# A Nanobody Against a (2Fe-2S)-Binding Protein from Planctomycetota

The target is a (2Fe-2S)-binding protein from Planctomycetota, and the binder is a nanobody. Residues are numbered sequentially along each chain.

Target sequence: MNLDDPICLCHHVSLRKLLSFARRVQPKHPSQMADCLGAGTGCGWCIPTLSRIAEDPDGFRLDTSPEQYAAARKEYRRSGERPSLDDTNAPSGGEPNRDSP

Starting binder sequence: QVQLVESGGGSVQAGGSLRLSCAASGRTFSELWMAWFRQAPGKERENVAVILAGGDFRYYAESVKGRFTISRDNAKNTVYLQMNSLKPEDTAVYYCAAKDGYSFGIISEYYYDYWGQGTQVTVSS

A model of the two together, with the target as the first chain:
Amino acid sequence: MNLDDPICLCHHVSLRKLLSFARRVQPKHPSQMADCLGAGTGCGWCIPTLSRIAEDPDGFRLDTSPEQYAAARKEYRRSGERPSLDDTNAPSGGEPNRDSP
Amino acid sequence: QVQLVESGGGSVQAGGSLRLSCAASGRTFSELWMAWFRQAPGKERENVAVILAGGDFRYYAESVKGRFTISRDNAKNTVYLQMNSLKPEDTAVYYCAAKDGYSFGIISEYYYDYWGQGTQVTVSS
């Protein structure tokens, strides 16, 4: 994932904006990332990624391609299960409970 | 505890404008996520607009985009809904709602812990 690739696909919020926001604001709670253009307030797919960015914006890396990231989101929206962002073999966040818009 | 009091409802001709106000008291308004909901007779209560604590992000239901504007004034502990180009289908009881910013959900009414009494808006054709 590159800096101009969207992390929040519901609100089209790029990695660049989220990293810049997290460095400036130093959020104490992951939900404070929502003040960056509404990130995480849509389908909720990106919430785990937003939490990682908030915890360590300088160390954050996501090796998933934009295409793989979008495909995993599509599966999450269809099934409610979180596929692995690394590939289909990585442990998924596989939770039945997801936020509903 | 948070108390919310709406005002500004009334009757207006189609094409007209109204501004709703919601005064908040009881805890720090600047940290609350604020929303307007509405309920027409025989329909479920629906989200109309949301404004987050930072004020930069605003959500609107598709049916009101371009016509309604949500805003907040932290000095007055008040959230507003400016309603322009009103249509008969906007007729409803409008509710102010608030939640803490400790979770990401904004659309469902079940995310909101604090509610006003509602104010009637009637738009005649």

Nothing here is measured in a laboratory: the structures are computed, and so is every outcome, each judged by how well a structure prediction model rates the interface.

Round 1. Problem: Take F57N in CDR2 together with Y102H in CDR3. Is this pair likely to be harmful to binding? Solution: Yes, likely harmful, and by a large predicted margin, so the starting design remains the working design. There, the binder's Phe57 lies against the target's His11, Leu37 and Gly38, while its Tyr102 rests on the target's His29. With both mutations in, the model finds no placement it trusts. Asn57 is smaller and polar, which probably suits that partly greasy patch less well, but the two changes cannot be separated.

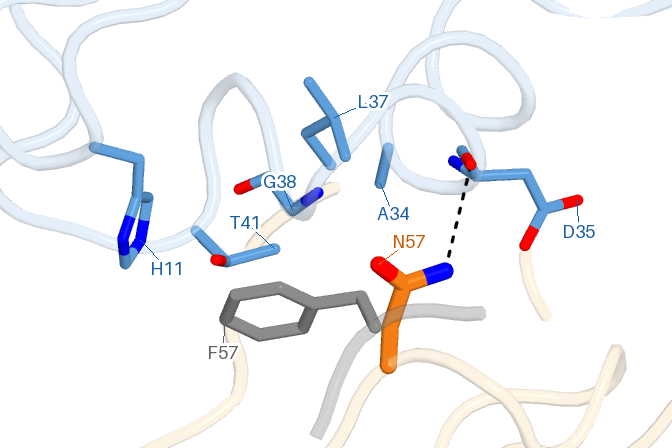
Binder mutation F57N, old side chain gray and new one orange, with the target's His11, Leu37 and Gly38 among the residues in blue. Each close-up shows one of several predicted models, with close polar atoms joined by dashes; the description keeps to bonds found in a majority of the models.

Round 2. Problem: Now keep position 57 nonpolar with F57I, and keep position 102 aromatic with Y102F. Is binding to the target enhanced by this double variant? Solution: No, it is predicted to be diminished, a plain loss, and the working design is unchanged. The same two contact areas are at stake: His11, Leu37 and Gly38 of the target under Phe57, and the target's His29 beside Tyr102. Again the modelled pose is not dependable. Ile57 is greasy but lacks a flat aromatic ring, which may matter here; Phe102 loses only a hydroxyl, and its share of the blame is unknown.

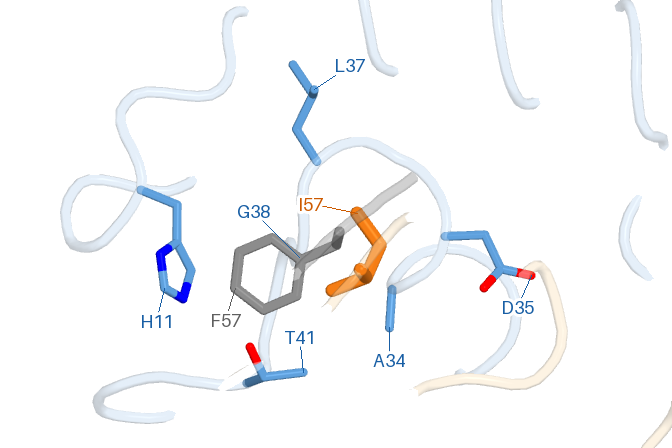
Binder mutation F57I beside the target's His11, Leu37 and Gly38.

Round 3. Problem: Move to CDR3 and combine F104A, G105N and I107V. If we swap in this triple variant, does the binder hold onto the target any differently? Solution: Yes, it is predicted to lose hold, and badly, so the working design stays. Phe104 is the binder's most deeply engaged side chain, touching the target's Pro30, Ser31, Ala34, Ala39, Gly40, Ile47 and Leu50. Gly105 only grazes the target's Asp99, and Ile107 has no lasting contact. Cutting Phe104 down to a small Ala likely empties much of that contact area, though the other two mutations may contribute.

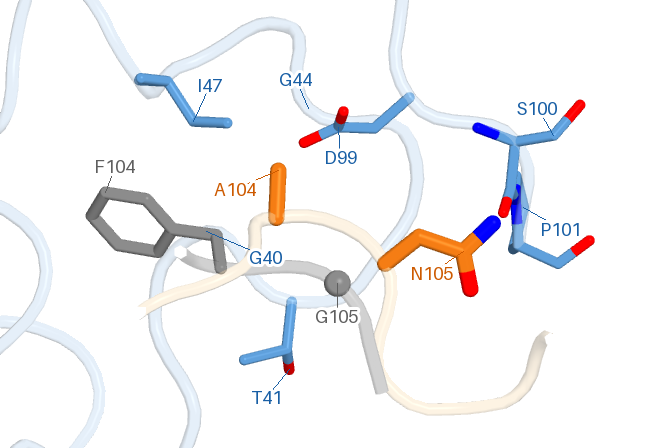
Binder mutations F104A and G105N laid onto the earlier design's pose, near the target's Ile47, Gly40 and Asp99.

Round 4. Problem: Here is a single mutation in CDR3, G105S. Would you expect it to destabilise the binder–target complex? Solution: Yes, the complex is likely destabilised, with a large predicted drop, and the working design carries on without it. This time there is no partner mutation to share the blame. Yet Gly105 makes only a glancing contact with the target's Asp99, and the model offers no reliable pose for Ser105. The contacts therefore do not explain why so small an addition costs so much.

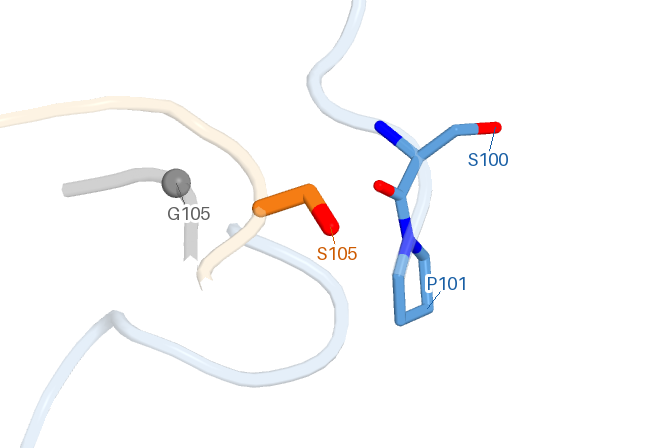
Binder mutation G105S laid onto the earlier design's pose, near the target's Ser100 and Pro101.

Round 5. Problem: Two CDR2 side chains change at once, L52F and F57L. Can you tell me whether they improve or worsen binding to the target? Solution: They are predicted to worsen it, by a wide margin, and are not carried forward. Leu52 sits against the target's Ala34; Phe57 covers the target's His11, Leu37 and Gly38. Both replacements are nonpolar, so greasiness alone is evidently not enough. A bulkier Phe beside Ala34 and a missing ring at 57 are both plausible culprits, but no trustworthy new pose exists to tell them apart.

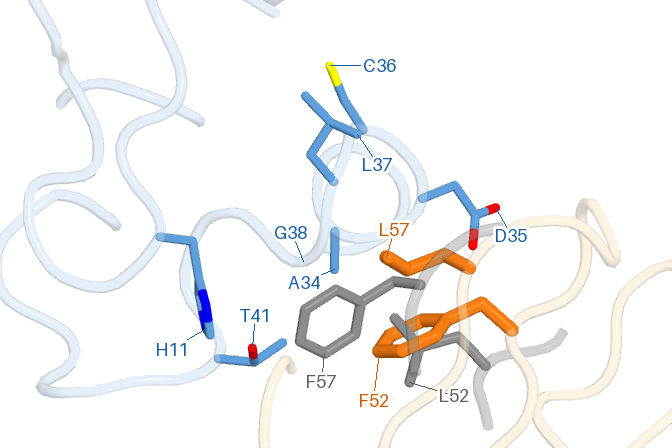
Binder mutations L52F and F57L, with the target's Ala34, His11 and Leu37 among the residues drawn.

Round 6. Problem: Consider G54A in CDR2 alongside Y111W in CDR3. Is the pair likely to be harmful to binding? Solution: No, likely neutral; the prediction comes out about level, and the working design is kept. Gly54 uses its backbone to hydrogen-bond the target's Asp35. Ala54 gives up that bond but rests its small side chain on the same residue, perhaps a fair exchange. Tyr111 scarcely meets the target's Asp99, and Trp111 finds no lasting contact either, so little seems to ride on it.

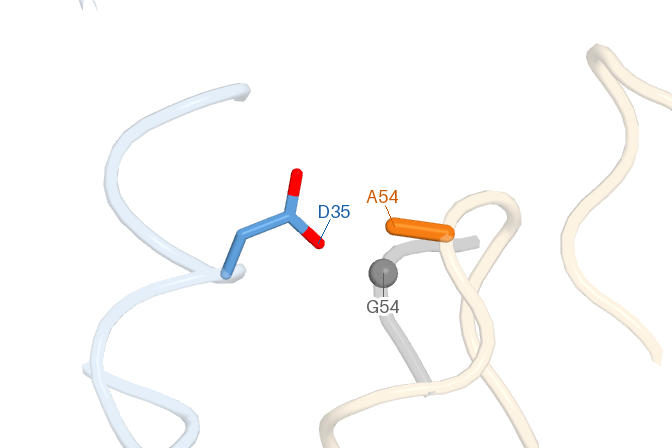
Binder mutation G54A beside the target's Asp35.

Round 7. Problem: Put a larger side chain at the same CDR2 position with G54L, and add I107R in CDR3. Is binding to the target enhanced by this variant? Solution: Yes, it is predicted to be enhanced, a plain gain, and this pair becomes the working design. Leu54 keeps the backbone hydrogen bond to the target's Asp35 and now also covers the target's Phe21, Val25 and Asp35. Binder Leu52 gains contact with Asp35 too, although binder Asp56 ends up close to that like-charged residue. The added nonpolar contact probably helps. Arg107 touches nothing steadily, so its role stays open.

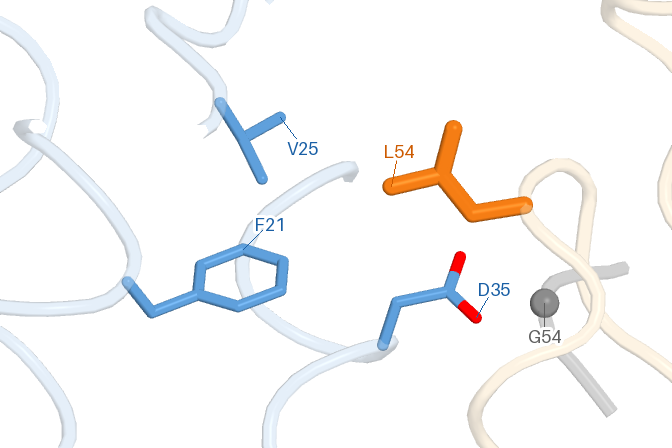
Binder mutation G54L with the target's Phe21, Val25 and Asp35.

Round 8. Problem: Three CDR2 mutations arrive together: A53T, L54G and F57N. If we swap them in, does the binder hold onto the target any differently? Solution: Yes, it is predicted to lose hold by a large margin, so the working design stands. L54G removes the side chain that met the target's Phe21, Val25 and Asp35. F57N replaces a ring that lies on the target's Asp35, Leu37 and Gly38, while Ala53 had only a faint contact with Asp35. Losing two large nonpolar side chains at once is a likely cause, but the model gives no firm pose to check.

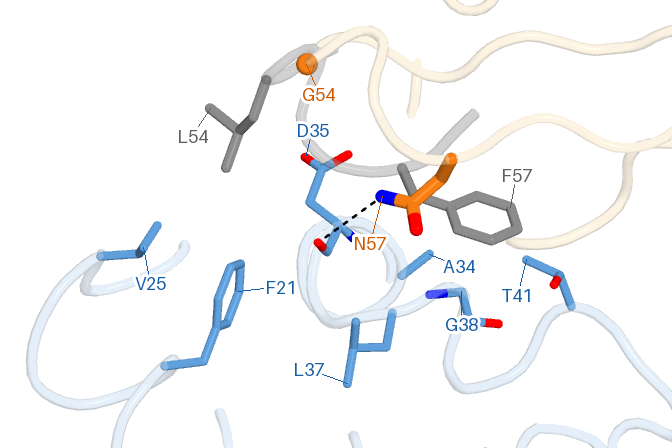
Binder mutations L54G and F57N, with the target's Phe21, Asp35 and Leu37 among the residues drawn.

Round 9. Problem: Return to CDR3 with one mutation, G105D. Would you expect it to destabilise the complex? Solution: Yes, the complex is likely destabilised, a plain predicted loss, and Gly105 stays in the working design. Asp105 itself only brushes the target's Thr41, but the whole pose shifts. Binder Ser30, Glu31 and Trp33 pick up contacts with the target's Gln32, His29 and Ser31. In return, Leu52 leaves Asp35, Leu54 leaves Phe21, and Gly101 loses its backbone hydrogen bond to Ser31. The new contacts apparently do not make up for those lost.

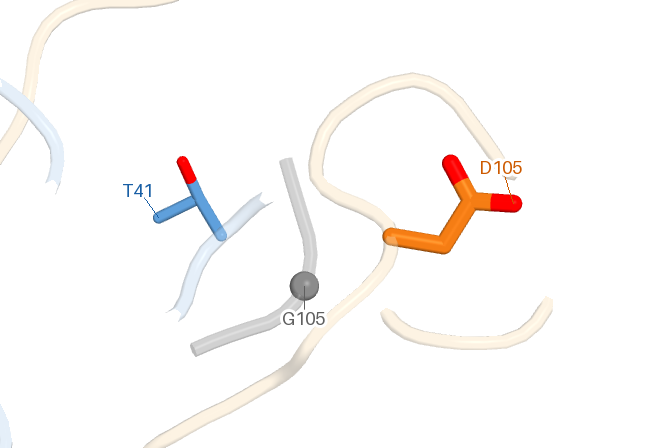
Binder mutation G105D near the target's Thr41.

Round 10. Problem: Try L52M and G55F in CDR2 with F104H in CDR3. Can you tell me whether this trio improves or worsens binding to the target? Solution: It is predicted to worsen it, heavily, and the working design does not change. Leu52 touches the target's Ala34 and Asp35, Gly55 offers a backbone hydrogen bond to Asp35, and Phe104 fills the broad contact with the target's Pro30 through Leu50. His104 is still aromatic, but it is smaller and more polar, which may suit this mostly nonpolar surface poorly. With no credible pose, the three effects remain tangled.

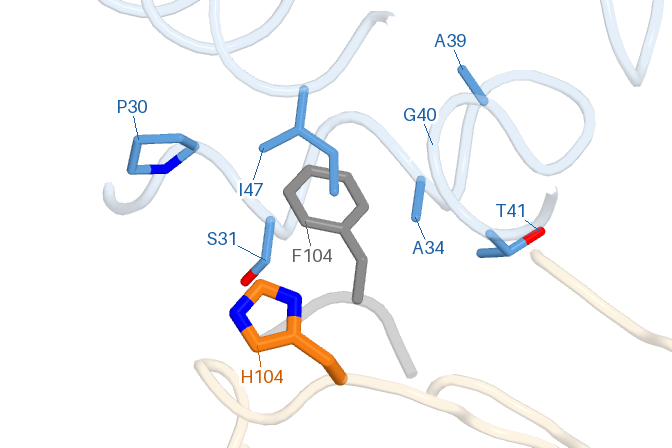
Binder mutation F104H laid onto the earlier design's pose, with the target's Pro30, Ala34 and Ile47.

Round 11. Problem: Next, G101P alone in CDR3. Is it likely to be harmful to binding? Solution: No, likely beneficial, a plain predicted gain, and Pro101 joins the working design. It keeps the backbone hydrogen bond to the target's Ser31 and adds side-chain contact with the target's Gln32. Elsewhere, the backbones of binder Ala53 and Ser103 gain hydrogen bonds to Asp35 and Ser31, and binder Asp56 no longer crowds the like-charged Asp35. The extra contacts and eased charge offer a reasonable explanation.

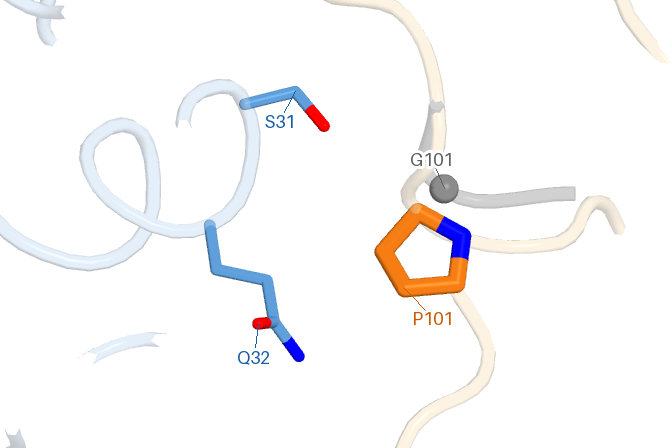
Binder mutation G101P beside the target's Ser31 and Gln32.

Round 12. Problem: Now L52T, D56R and F57L, all in CDR2. Is binding to the target enhanced by this variant? Solution: No, it is predicted to be strongly diminished, and the working design goes on unchanged. On paper, Arg56 brings a positive charge toward the target's negative Asp35, which Asp56 only just touches. But the same variant takes Leu52 from Ala34 and Asp35, and Phe57 from His11, Leu37 and Gly38. Any benefit of charge may be swamped by those losses; the model settles on no clear arrangement.

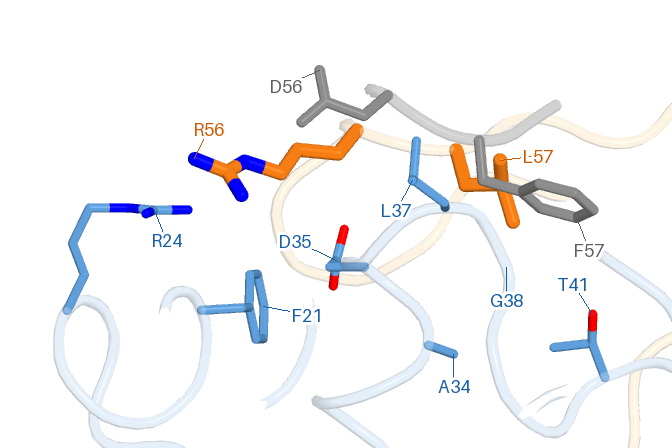
Binder mutations D56R and F57L, with the target's Asp35, Arg24 and Leu37 among the residues drawn.

Round 13. Problem: Change three loops' worth of contacts with W33Y in CDR1, G55N in CDR2 and I106N in CDR3. If we swap them in, does the binder hold onto the target any differently? Solution: Yes, it is predicted to lose hold by a large margin, leaving the working design in place. Curiously, Asn55 gains contact with the target's Phe21, Arg24 and Asp35. But Tyr33 trades Trp33's broad contact with Ser31 and Ala34 for a hydrogen bond to Ser31's backbone, Asn106 leaves Thr41 for Asp99, and Phe57 slips off His11. Added polar contacts seem not to repay the lost nonpolar ones.

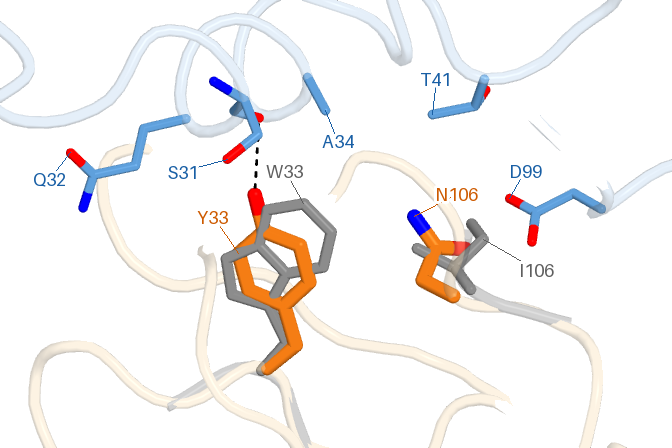
Binder mutations W33Y and I106N, with the old binder laid onto the new pose, near the target's Ala34, Thr41 and Asp99.

Round 14. Problem: Pair L54V in CDR2 with I106R in CDR3. Would you expect this to destabilise the complex? Solution: Yes, the complex is likely destabilised, severely so by prediction, and neither mutation is kept. Leu54 covers the target's Phe21 and Asp35, and Ile106 sits against the target's Thr41. Val54 is a mild trim, whereas Arg106 puts a long, charged side chain where a nonpolar one was. The latter looks the likelier problem, but the pair is not separated and no solid pose emerges.

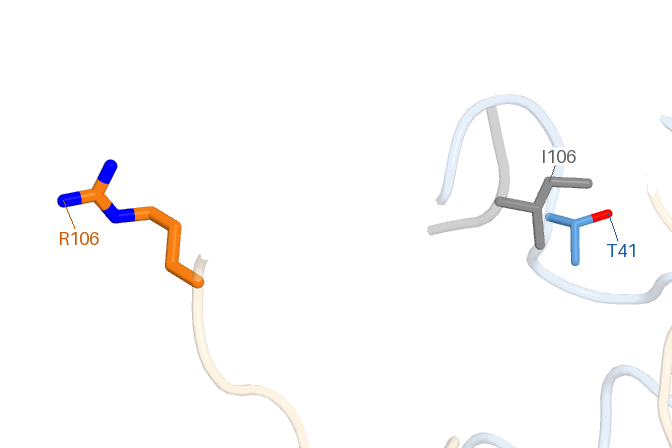
Binder mutation I106R laid onto the earlier design's pose, near the target's Thr41.

Round 15. Problem: Test the centre of CDR3 alone with F104R. Can you tell me whether it improves or worsens binding to the target? Solution: It is predicted to worsen it, by a large margin, and Phe104 remains in the working design. Since nothing else changes, the loss belongs to this position. Phe104 touches the target's Pro30, Ser31, Ala34, Ala39, Gly40, Ile47 and Leu50. A charged Arg is probably ill suited to so nonpolar a surrounding, and the model cannot place it with any assurance.

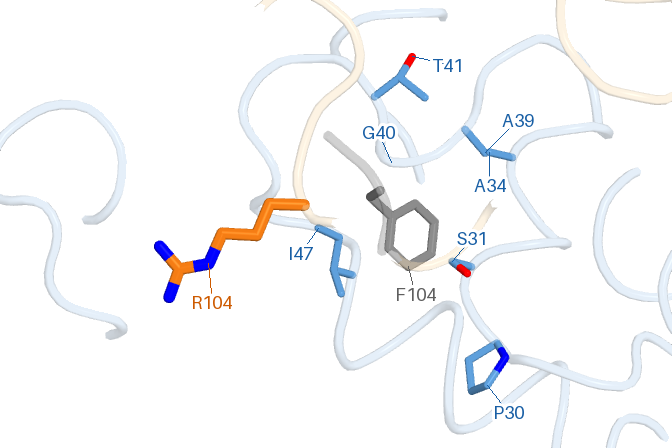
Binder mutation F104R laid onto the earlier design's pose, with the target's Pro30, Ala34 and Ile47.

Round 16. Problem: Combine L54T in CDR2 with S103T and G105D in CDR3. Is this trio likely to be harmful to binding? Solution: No, likely beneficial, a plain predicted gain, and all three enter the working design. Thr54 gives up Leu54's contact with Phe21, but its side chain hydrogen-bonds the backbone of the target's Asp35. Thr103 preserves the backbone bond to Ser31, and Trp33 gains both contact and a hydrogen bond with Asp35. Better polar matching around Asp35 may be the reason. Asp105 has no steady contact, and its part in the gain is unclear.

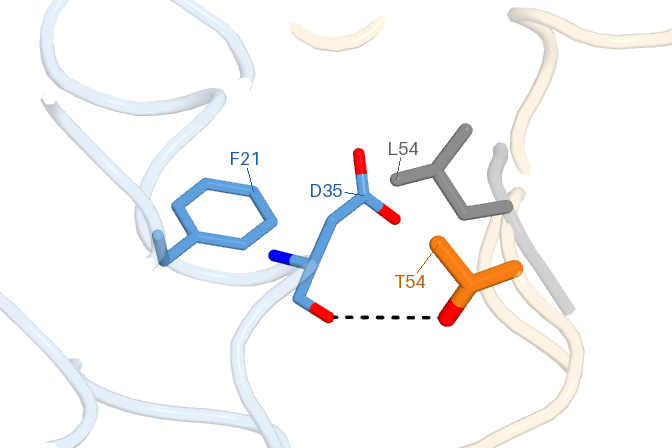
Binder mutation L54T near the target's Phe21 and Asp35.

Round 17. Problem: Finally, F57V in CDR2 joins Y102D and T103K in CDR3. Is binding to the target enhanced by this variant? Solution: No, it is predicted to be greatly diminished, and the working design is retained. Val57 still meets Leu37 and Gly38 but misses His11. Asp102 barely reaches His29 and Ser31, where Tyr102 had made a fuller contact and a backbone hydrogen bond. Lys103 keeps its backbone bond to Ser31, yet Trp33 and Thr54 both lose contacts with Asp35. Two shrunken aromatic positions are a likely, though unisolated, cause.

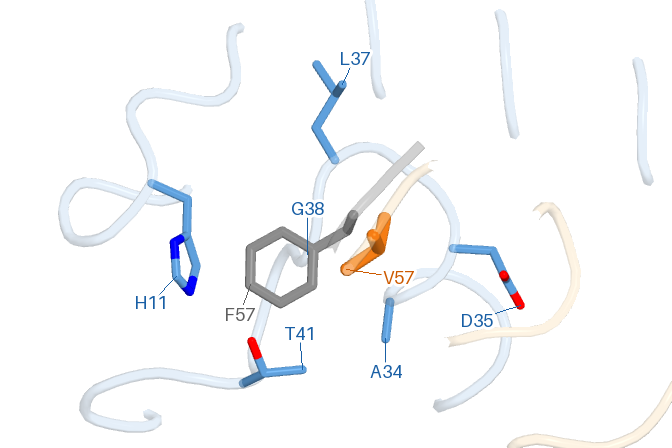
Binder mutation F57V, with the target's His11, Leu37 and Gly38 among the residues drawn.

The best design overall is therefore the one from round 16, predicted to be far better than the start. It carries G54T, G101P, S103T, G105D and I107R.

Final binder sequence: QVQLVESGGGSVQAGGSLRLSCAASGRTFSELWMAWFRQAPGKERENVAVILATGDFRYYAESVKGRFTISRDNAKNTVYLQMNSLKPEDTAVYYCAAKDPYTFDIRSEYYYDYWGQGTQVTVSS

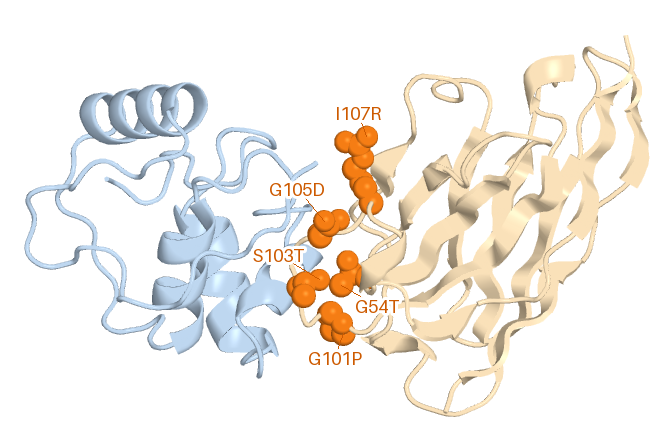
The whole final complex, target pale blue and binder pale orange, with the side chains that differ from the start as orange spheres.

What does this target want from a binder? The predictions favor a large, nonpolar aromatic at 104, set among the target's Pro30, Ala34, Ile47 and Leu50; Ala, His and Arg all fare badly there, and Arg does so alone. They also favor keeping Phe57 over His11, Leu37 and Gly38, since Asn, Ile, Leu and Val all lose, though always in company. Tyr102, Trp33, Leu52 and Ile106 look worth keeping for the same reason, with the same doubt.

Around the target's Asp35, position 54 is more forgiving: Leu and Thr both appear in improved designs, one adding nonpolar contact, the other a hydrogen bond. Pro101 is favored on its own evidence, while backbone bonds from 101 to 103 engage Ser31. Position 105 calls for caution: Ser and Asp each hurt alone, yet Asp sits in the best design beside Thr54 and Thr103. Above all, avoid putting charge or polarity in place of Phe104, and do not count on extra polar contacts to make up for lost nonpolar ones.